# Mutating a nanobody against a Luteibacter yeojuensis antitoxin domain

The target was the antitoxin Xre/MbcA/ParS-like toxin-binding domain-containing protein from Luteibacter yeojuensis, possibly just one domain of it.

Target sequence: MDMLAVLDQASRIDPDRGRVYRWYADDPIAGLGDRTAADLVRAGETSRLLALLREIEAAERSARHVRGK

Starting nanobody, numbered sequentially along the chain: QVQLQESGGGLVQAGGSLRLSCAASGSIAYFGVMGWYRQAPGKEREFVAGINRRGDTNYADSVKGRFTISRDNAKNTVYLQMNSLKPEDTAVYYCAVANIFYSGVGELSESDYAYWGQGTQVTVSS

Folding the sequences together gives this model.
């Protein structure tokens, strides 16, 4: 459940499921103790991770608006 | 919102050195890979160097041993140290960023980078 919620939110930023899953499982997140998304979910910090992803989505949308316009 | 600003370009004699900087605004800590590309007059833009969040690096064969990419997370800045410069290094150098979900420094194509700087001119005289 929590994993699927995270993957769904991440897919709003990047629709490539393979890349998103690799990030979830393998990539340390700077500023969060170099833990992976999976580590954060396992530690019960899913809400913190979802808030971060929403922040990233907003930043990406703003950047694409300026460039892609 | 993310914007990239390159600096450090200029005119230098062959054998000299320059240090390029790319300062990112916004949440730069959330990107996955930063890279440098260059485009010489009459040529296609080509990869120079890339670095991921873990510090893994990749270099074009033409610059290995002469160029070093690094990052300073506290300053949201990526650097390209260019030593032993040659006239063929003359180009406009572009900083580029791929989102947080990218991790492989040797697996990206140019289209994987969503954010690009305006470029800085490097000219190496003989």
């Amino acid at each position: 459940m929590d994993m699927l919620a995270v993957l769904d939110q991440a897919s709003r930023i990047d629709p490539d499921r393979g890349r998103v899953y690799r990030w979830y499982a393998d990539d340390p997140i700077a500023g969060l103790g170099d833990r992976t998304a999976a580590d954060l979910v396992r530690a019960g910090e899913t809400s913190r991770l979802l808030a971060l992803l929403r922040e990233i989505e907003a930043a990406e949308r703003s950047a694409r608006h300026v460039r892609g316009k | 919102q993310v914007q990239l600003q390159e600096s450090g370009g200029g005119l230098v004699q062959a054998g000299g050195s320059l240090r390029l900087s790319c300062a990112a605004s916004g949440s730069i800590a959330y990107f996955g890979v930063m890279g440098w590309y260059r485009q010489a007059p009459g040529k296609e833009r080509e990869f120079v160097a890339g670095i991921n969040r873990r510090g893994d690096t990749n270099y074009a064969d033409s610059v290995k041993g002469r160029f070093t990419i690094s990052r300073d997370n506290a300053k949201n800045t990526v650097y390209l140290q260019m030593n032993s410069l040659k006239p063929e290094d003359t180009a406009v150098y572009y900083c580029a960023v791929a989102n947080i979900f990218y991790s492989g420094v040797g697996e990206l194509s140019e289209s994987d980078y969503a954010y690009w700087g305006q470029g800085t001119q490097v000219t190496v005289s003989s």

All structures and effects on binding were predicted by computer, not measured.

## The end of CDR3 and the target's P28 loop

Trial 1 made A114→V/Y115→K in CDR3 of the starting design, the first baseline. The backbone of A114 had hydrogen-bonded to target R67, while Y115 had hydrogen-bonded to target E60 and rested against E60 and A63. The predicted consequence was better binding, and this became the baseline. Neither new residue kept a steady contact, and although binder Q1 reached target S62, the contacts did not explain the gain.

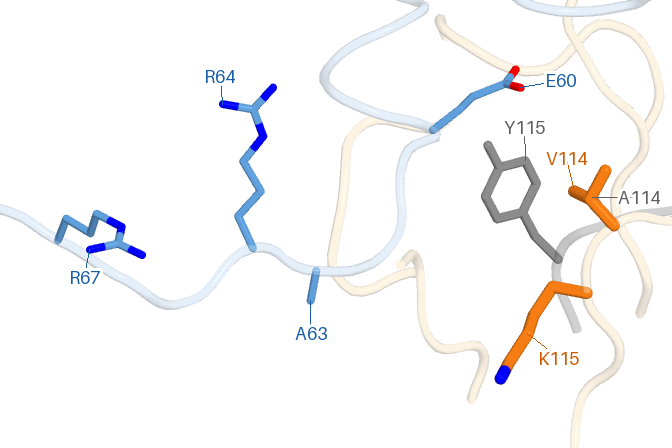
A114→V/Y115→K near target E60, A63 and R67, with old side chains gray, new ones orange and target residues blue. In every panel, a dashed line is a polar contact in that particular model; only those that persist from model to model count as bonds in the text.

Trial 2 made R53→T/K115→Y. R53, in CDR2, had only grazed the target loop from D27 to A30, and K115 had no steady partner. With these introduced, the computed verdict was impairment, and the baseline stood. T53 brushed target P28, and Y115 hydrogen-bonded to the backbone of target A59 and E60. Binder Y30, N99 and Y102 lost hydrogen bonds, which may have outweighed that.

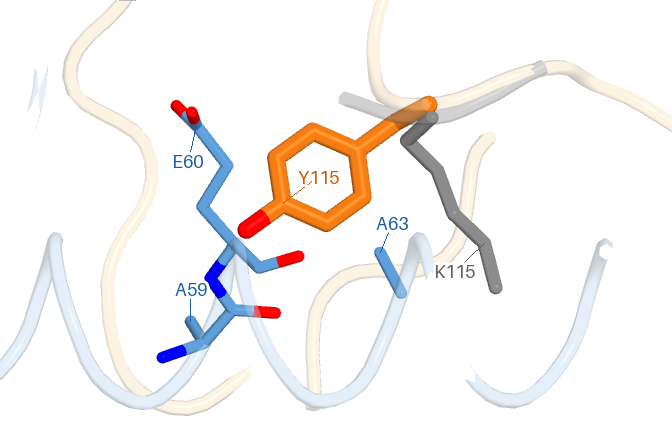
K115→Y near target A59, E60 and A63, with the old binder laid onto the new pose.

Trial 3 combined R53→T with I28→G in CDR1. I28 had lacked a steady contact, and R53 again started at the edge of the target loop. The predicted change in binding was a large increase, and both mutations entered the baseline. G28 lay lightly against the target helix at E55, I56 and A59. T53 and binder R54 gained hydrogen bonds to the backbone of target P28 and D26 respectively, and framework N73 met target A30. Smaller side chains perhaps let the loops settle closer, though neither mutation was tested alone.

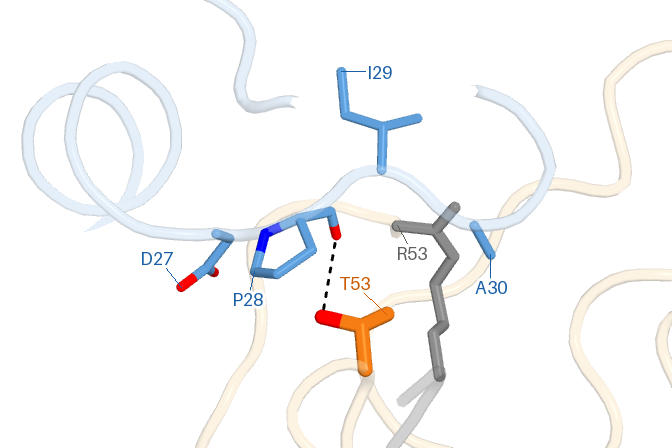
R53→T beside target D27, P28, I29 and A30.

## CDR1 beside target L52 and I56

Trial 4 made G28→W/Y30→F. G28 had skimmed the target helix, and Y30 had packed against its L52 and I56. The pair greatly weakened predicted affinity and was dropped. F30 kept those contacts and added target E55, but W28 merely grazed target A30, which binder N73 no longer touched. The bulky tryptophan may have undone the close approach that glycine allowed.

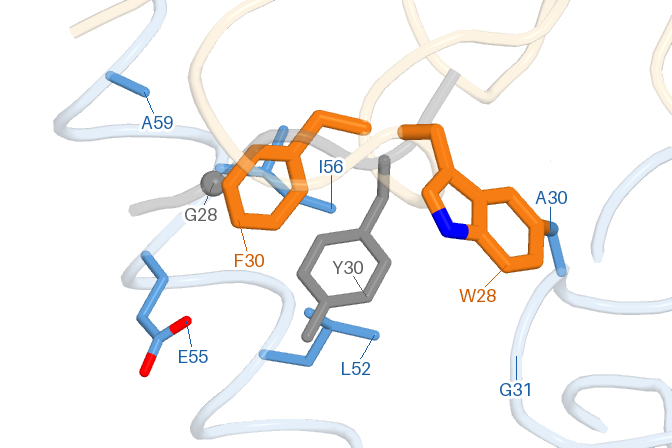
G28→W/Y30→F near target A30, L52, E55 and I56.

Trial 5 made Y30→L/Y102→E. Y30 had covered target L52 and I56, and Y102, in CDR3, had leaned on and hydrogen-bonded to target R19. The modelled hold became far looser than the baseline's, so neither was kept. L30 retained its partners and added target I29, and E102 formed a salt bridge with R19. These apparently favorable contacts did not account for the loss.

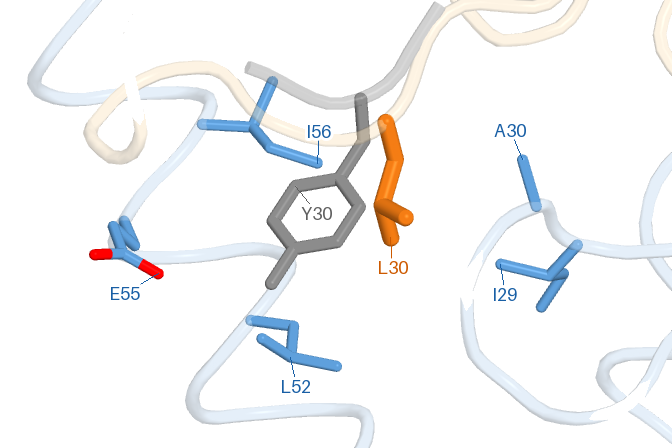
Y30→L near target I29, L52 and I56.

Trial 6 paired Y30→L, at the same hydrophobic patch, with S103→N. S103 had hydrogen-bonded to target R22. Binding was predicted to worsen, and the baseline stayed. L30 still met target L52 and I56, while N103 bonded to target D27 instead. Binder N99 lost its bond to target D14, and binder F101 lost contact with target R22 and L53, suggesting that CDR3 sat less well.

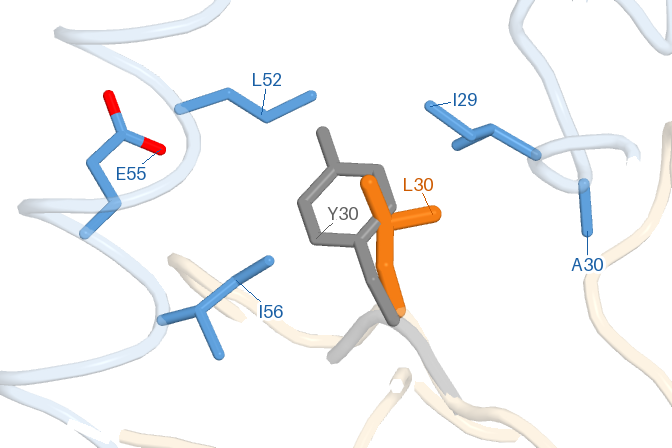
Y30→L beside target L52, E55 and I56.

## The tip of CDR3

Trial 7 made Y102→T/Y113→F. Y102 had engaged target R19, whereas Y113 had no steady contact. The computed verdict was essentially no change, and the pair was not adopted. T102 only brushed target R19 and R22, F113 remained free, and binder N73 gained a backbone hydrogen bond with target G31. The tyrosine's bond to R19 therefore looked dispensable.

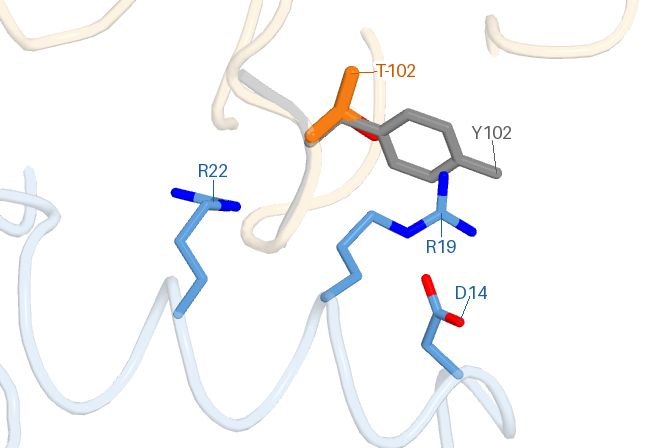
Y102→T near target D14, R19 and R22.

Trial 8 made Y102→R/K115→Y, replacing the tyrosine on target R19 and a lysine without a steady partner. Predicted binding increased, and this became the baseline. R102 lay against R19 despite their like charges, as arginines can when their flat ends stack. Y115 hydrogen-bonded to the backbone of target A59 and E60 and packed along A59, E60 and A63, while binder S103 bonded to target D27. The added helix contact plausibly helped, but K115→Y had also been part of the unfavorable pair in trial 2, so the credit could not be assigned.

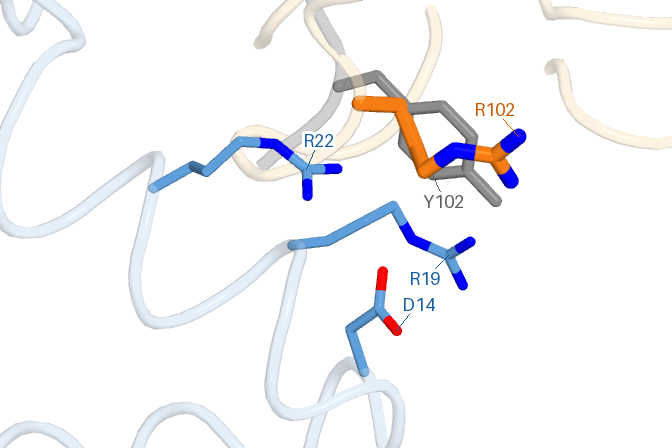
Y102→R near target D14, R19 and R22.

Trial 9 made N99→V/F101→M. N99 had by then only light contact with target D14 and E60, but F101 had nestled among target A10, I13, D14, V20, W23 and L53. Computed affinity fell sharply, and the pair was discarded. The pose shifted, V99 rested on E60, M101 failed to reach A10 and L53, and binder Y115 lost its hydrogen bonds. Flexible methionine probably filled this largely hydrophobic pocket less well than a rigid ring.

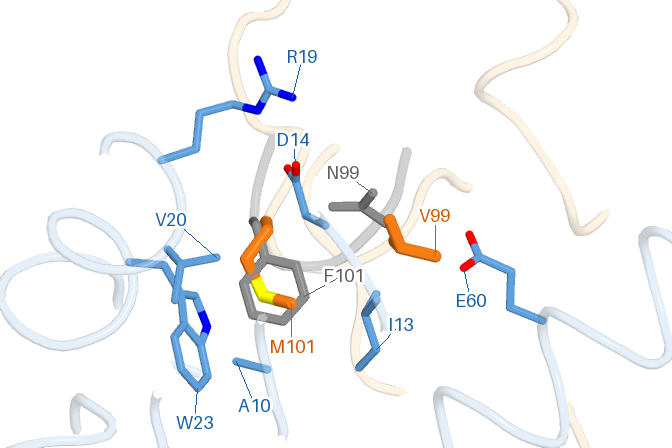
N99→V/F101→M among target A10, I13, V20, W23 and E60.

Trial 10 made N99→T/S103→H. N99 had grazed target D14 and E60, and S103 had bonded to target D27. The predicted hold was much looser, leaving the baseline in place. T99 hydrogen-bonded to E60, but H103 only brushed target R19. In the shifted pose, binder Y30, R54 and I100 left target I56, P28 and W23 respectively. The new contacts apparently could not replace that packing.

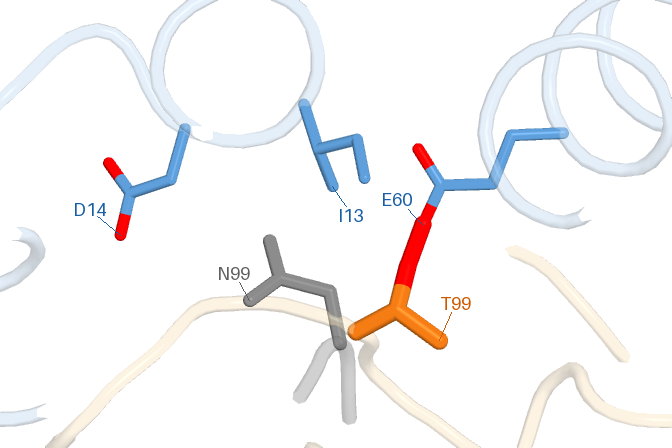
N99→T near target I13, D14 and E60.

Trial 11 made G28→Y/F101→Y. G28 had skimmed the target helix around I56, and F101 had filled the pocket beside target W23. Modelled binding was far worse, and neither was retained. Y28 reached target L52, but Y101 lost target A10, V20 and L53. A hydroxyl is costly to bury without a partner, which may have kept the ring out, though bulk at binder position 28 could also have contributed.

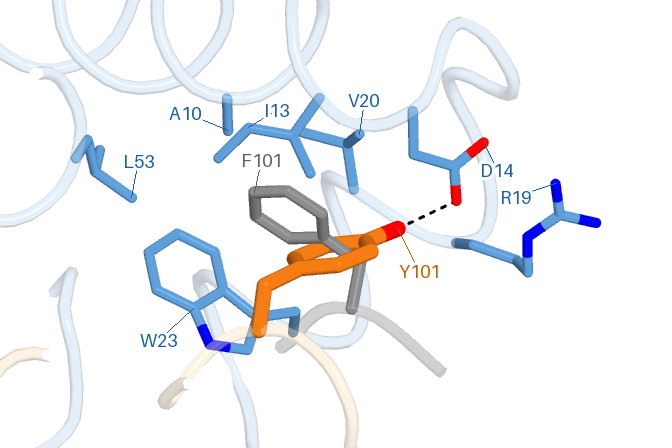
F101→Y among target A10, I13, V20, W23 and L53.

## CDR2 and the neighboring loops

Trial 12 made Y30→N/R54→I. Y30 had packed on target L52 and I56, while R54 had formed a salt bridge with target D27 and lain against P28. The predicted verdict was severe impairment, and the pair was rejected. No reliable pose emerged, so there were no contacts to interpret, although isoleucine could not have supplied the salt bridge.

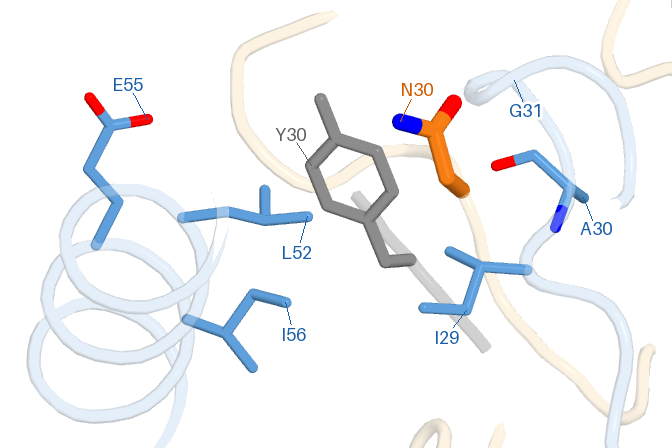
Y30→N near target I29, L52 and I56.

Trial 13 made I100→K/Y115→L in CDR3. I100 had sat against target W23, I29 and I56, and Y115 along target A59, E60 and A63. Computed binding decreased greatly, and the baseline remained. The pose moved, placing K100 against target D14 and near the like charge of R19, while L115 kept only E60. A charged side chain probably suited the hydrophobic patch poorly, and leucine could not reproduce the tyrosine's hydrogen bonds.

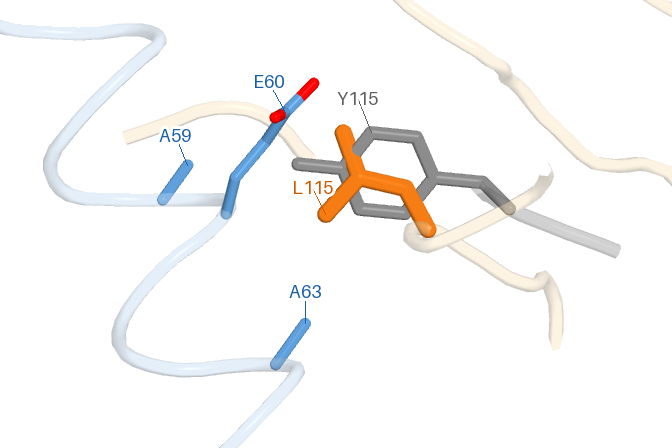
Y115→L beside target A59, E60 and A63.

Trial 14 made Y30→N/R54→K, again replacing the tyrosine on target L52 and I56 and the arginine on target D27 and P28. Predicted affinity stayed about the same, and the baseline was kept. N30 maintained its packing and hydrogen-bonded to the backbone of target A30. K54 preserved the salt bridge and P28 contact, despite nearby target R22. This design differed from trial 12 only at binder position 54, where lysine thus did far better than isoleucine, probably through its charge.

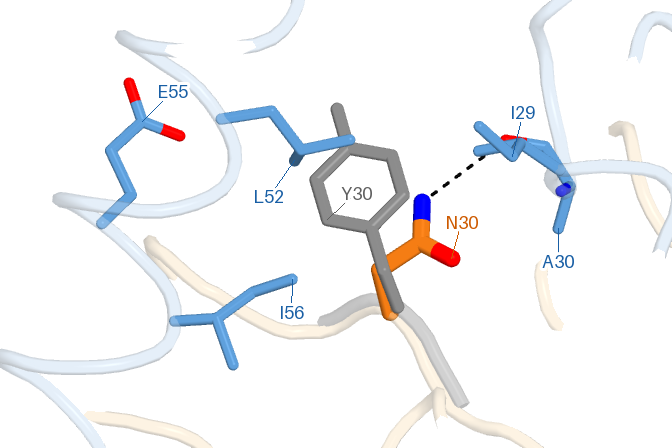
Y30→N near target A30, L52 and I56.

Trial 15 made N99→H/R102→Y. N99 had lightly touched target D14 and E60, and R102 had lain against target R19. The modelled hold loosened, and the pair was set aside. H99 bonded to D14 and packed on E60, and Y102 stayed on R19. Binder S103 lost target D27 and binder Y115 lost target A59, which may have offset the histidine's gains.

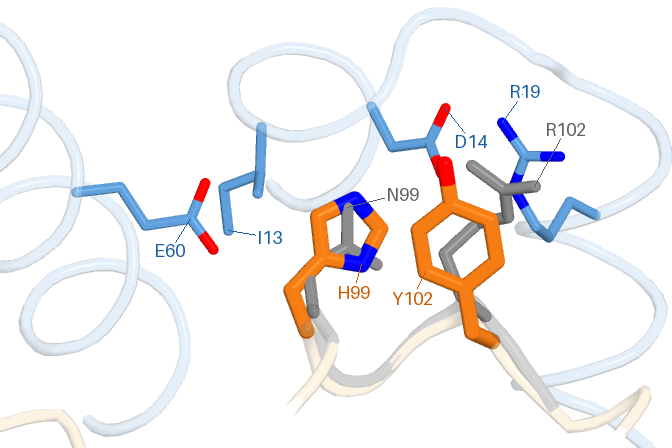
N99→H/R102→Y near target D14, R19 and E60.

Trial 16 made T53→F/S103→K. T53 had rested on target P28 and bonded to its backbone, and S103 had bonded to target D27. The predicted consequence was much poorer binding, so the baseline stood. The complex could not be placed with confidence. Both mutations swapped small hydroxyl-bearing residues for large ones, possibly crowding the target loop.

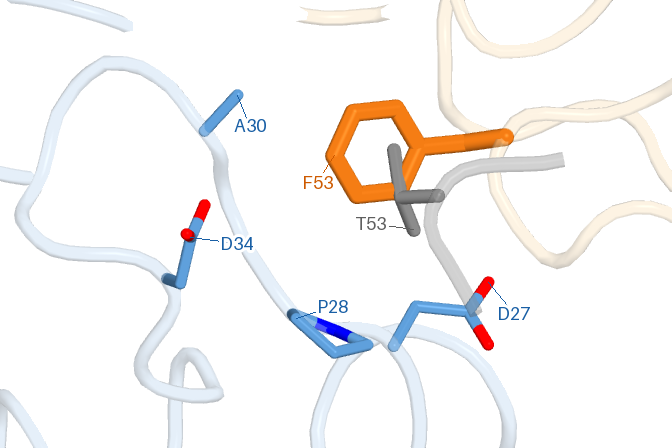
T53→F near target D27, P28, A30 and D34.

Trial 17 made R54→D/R102→Y, removing the arginines on target D27 and R19. The computed verdict was a large impairment, and neither was adopted. Y102 remained on R19, while D54 kept target P28 but lost the salt bridge. Binder T53, N73 and S103 also lost contacts. The drop exceeded that in trial 15, which shared R102→Y, suggesting that an acid was unwelcome near D27.

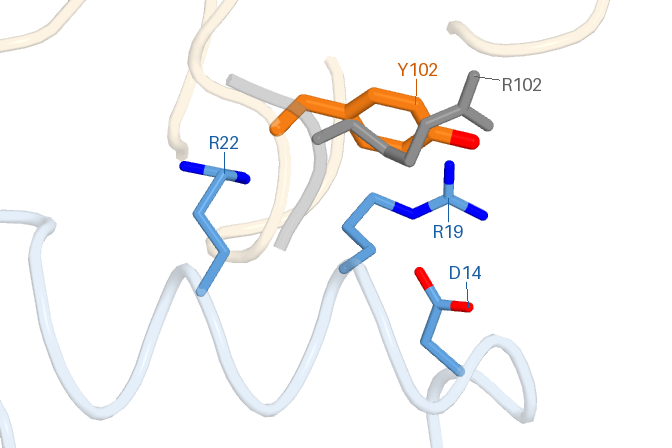
R102→Y near target D14, R19 and R22.

Trial 18 made G28→I/R54→Y. G28 had skimmed the target helix, and R54 had paired with target D27 beside P28. Predicted binding decreased, and the baseline was unchanged. I28 found no steady partner, and Y54 replaced the salt bridge with a hydrogen bond. Binder T53 lost target P28 and binder N73 lost its packing on target A30, consistent with the close fit from trial 3 coming undone.

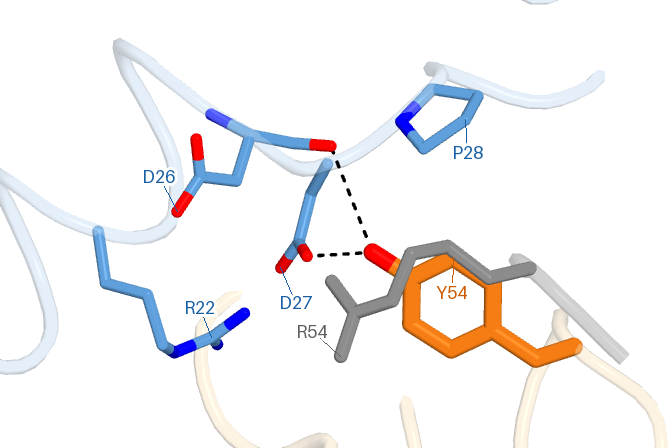
R54→Y near target R22, D26, D27 and P28.

## The interface as a whole

The best design came from trial 8. It carried I28→G, R53→T, Y102→R and A114→V, with the original Y115 restored. Its interface was modelled with confidence, and it was predicted to bind far better than the starting nanobody.

Final sequence: QVQLQESGGGLVQAGGSLRLSCAASGSGAYFGVMGWYRQAPGKEREFVAGINTRGDTNYADSVKGRFTISRDNAKNTVYLQMNSLKPEDTAVYYCAVANIFRSGVGELSESDYVYWGQGTQVTVSS

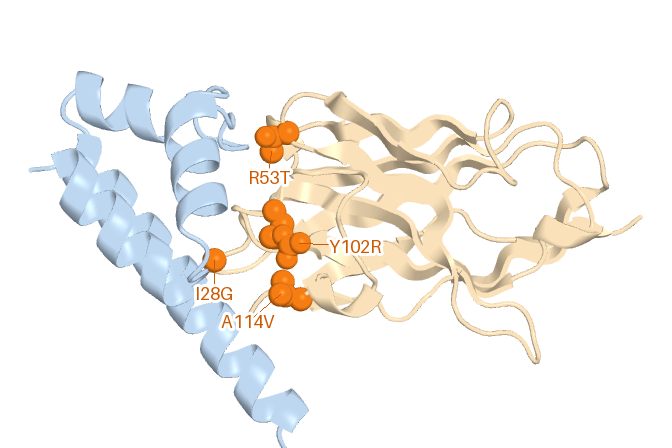
The whole final complex, with the target pale blue, the binder pale orange and side chains that differ from the start shown as orange spheres.

Since mutations came in pairs, most preferences were inferences. The predictions favored a hydrophobic center, with binder F101 in the pocket lined by target A10, I13, V20, W23 and L53, and binder I100 against target W23, I29 and I56. Binder Y30 covered target L52 and I56, although asparagine was tolerated alongside K54.

Around that center, the predictions favored arginine or lysine at binder position 54 facing target D27, small polar T53 and S103 beside the same loop, and glycine at binder position 28. Framework N73 added contacts with target A30 and D34. Binder R102 on target R19 and binder Y115 along target A59 to A63 helped as a pair.

The predictions disfavored designs with bulk at binder positions 28, 53 or 103, a charge at 100, methionine or tyrosine at 101, or loss of the positive charge at 54. A new salt bridge or hydrogen bond was not enough on its own, as the designs carrying E102, T99 and H99 showed.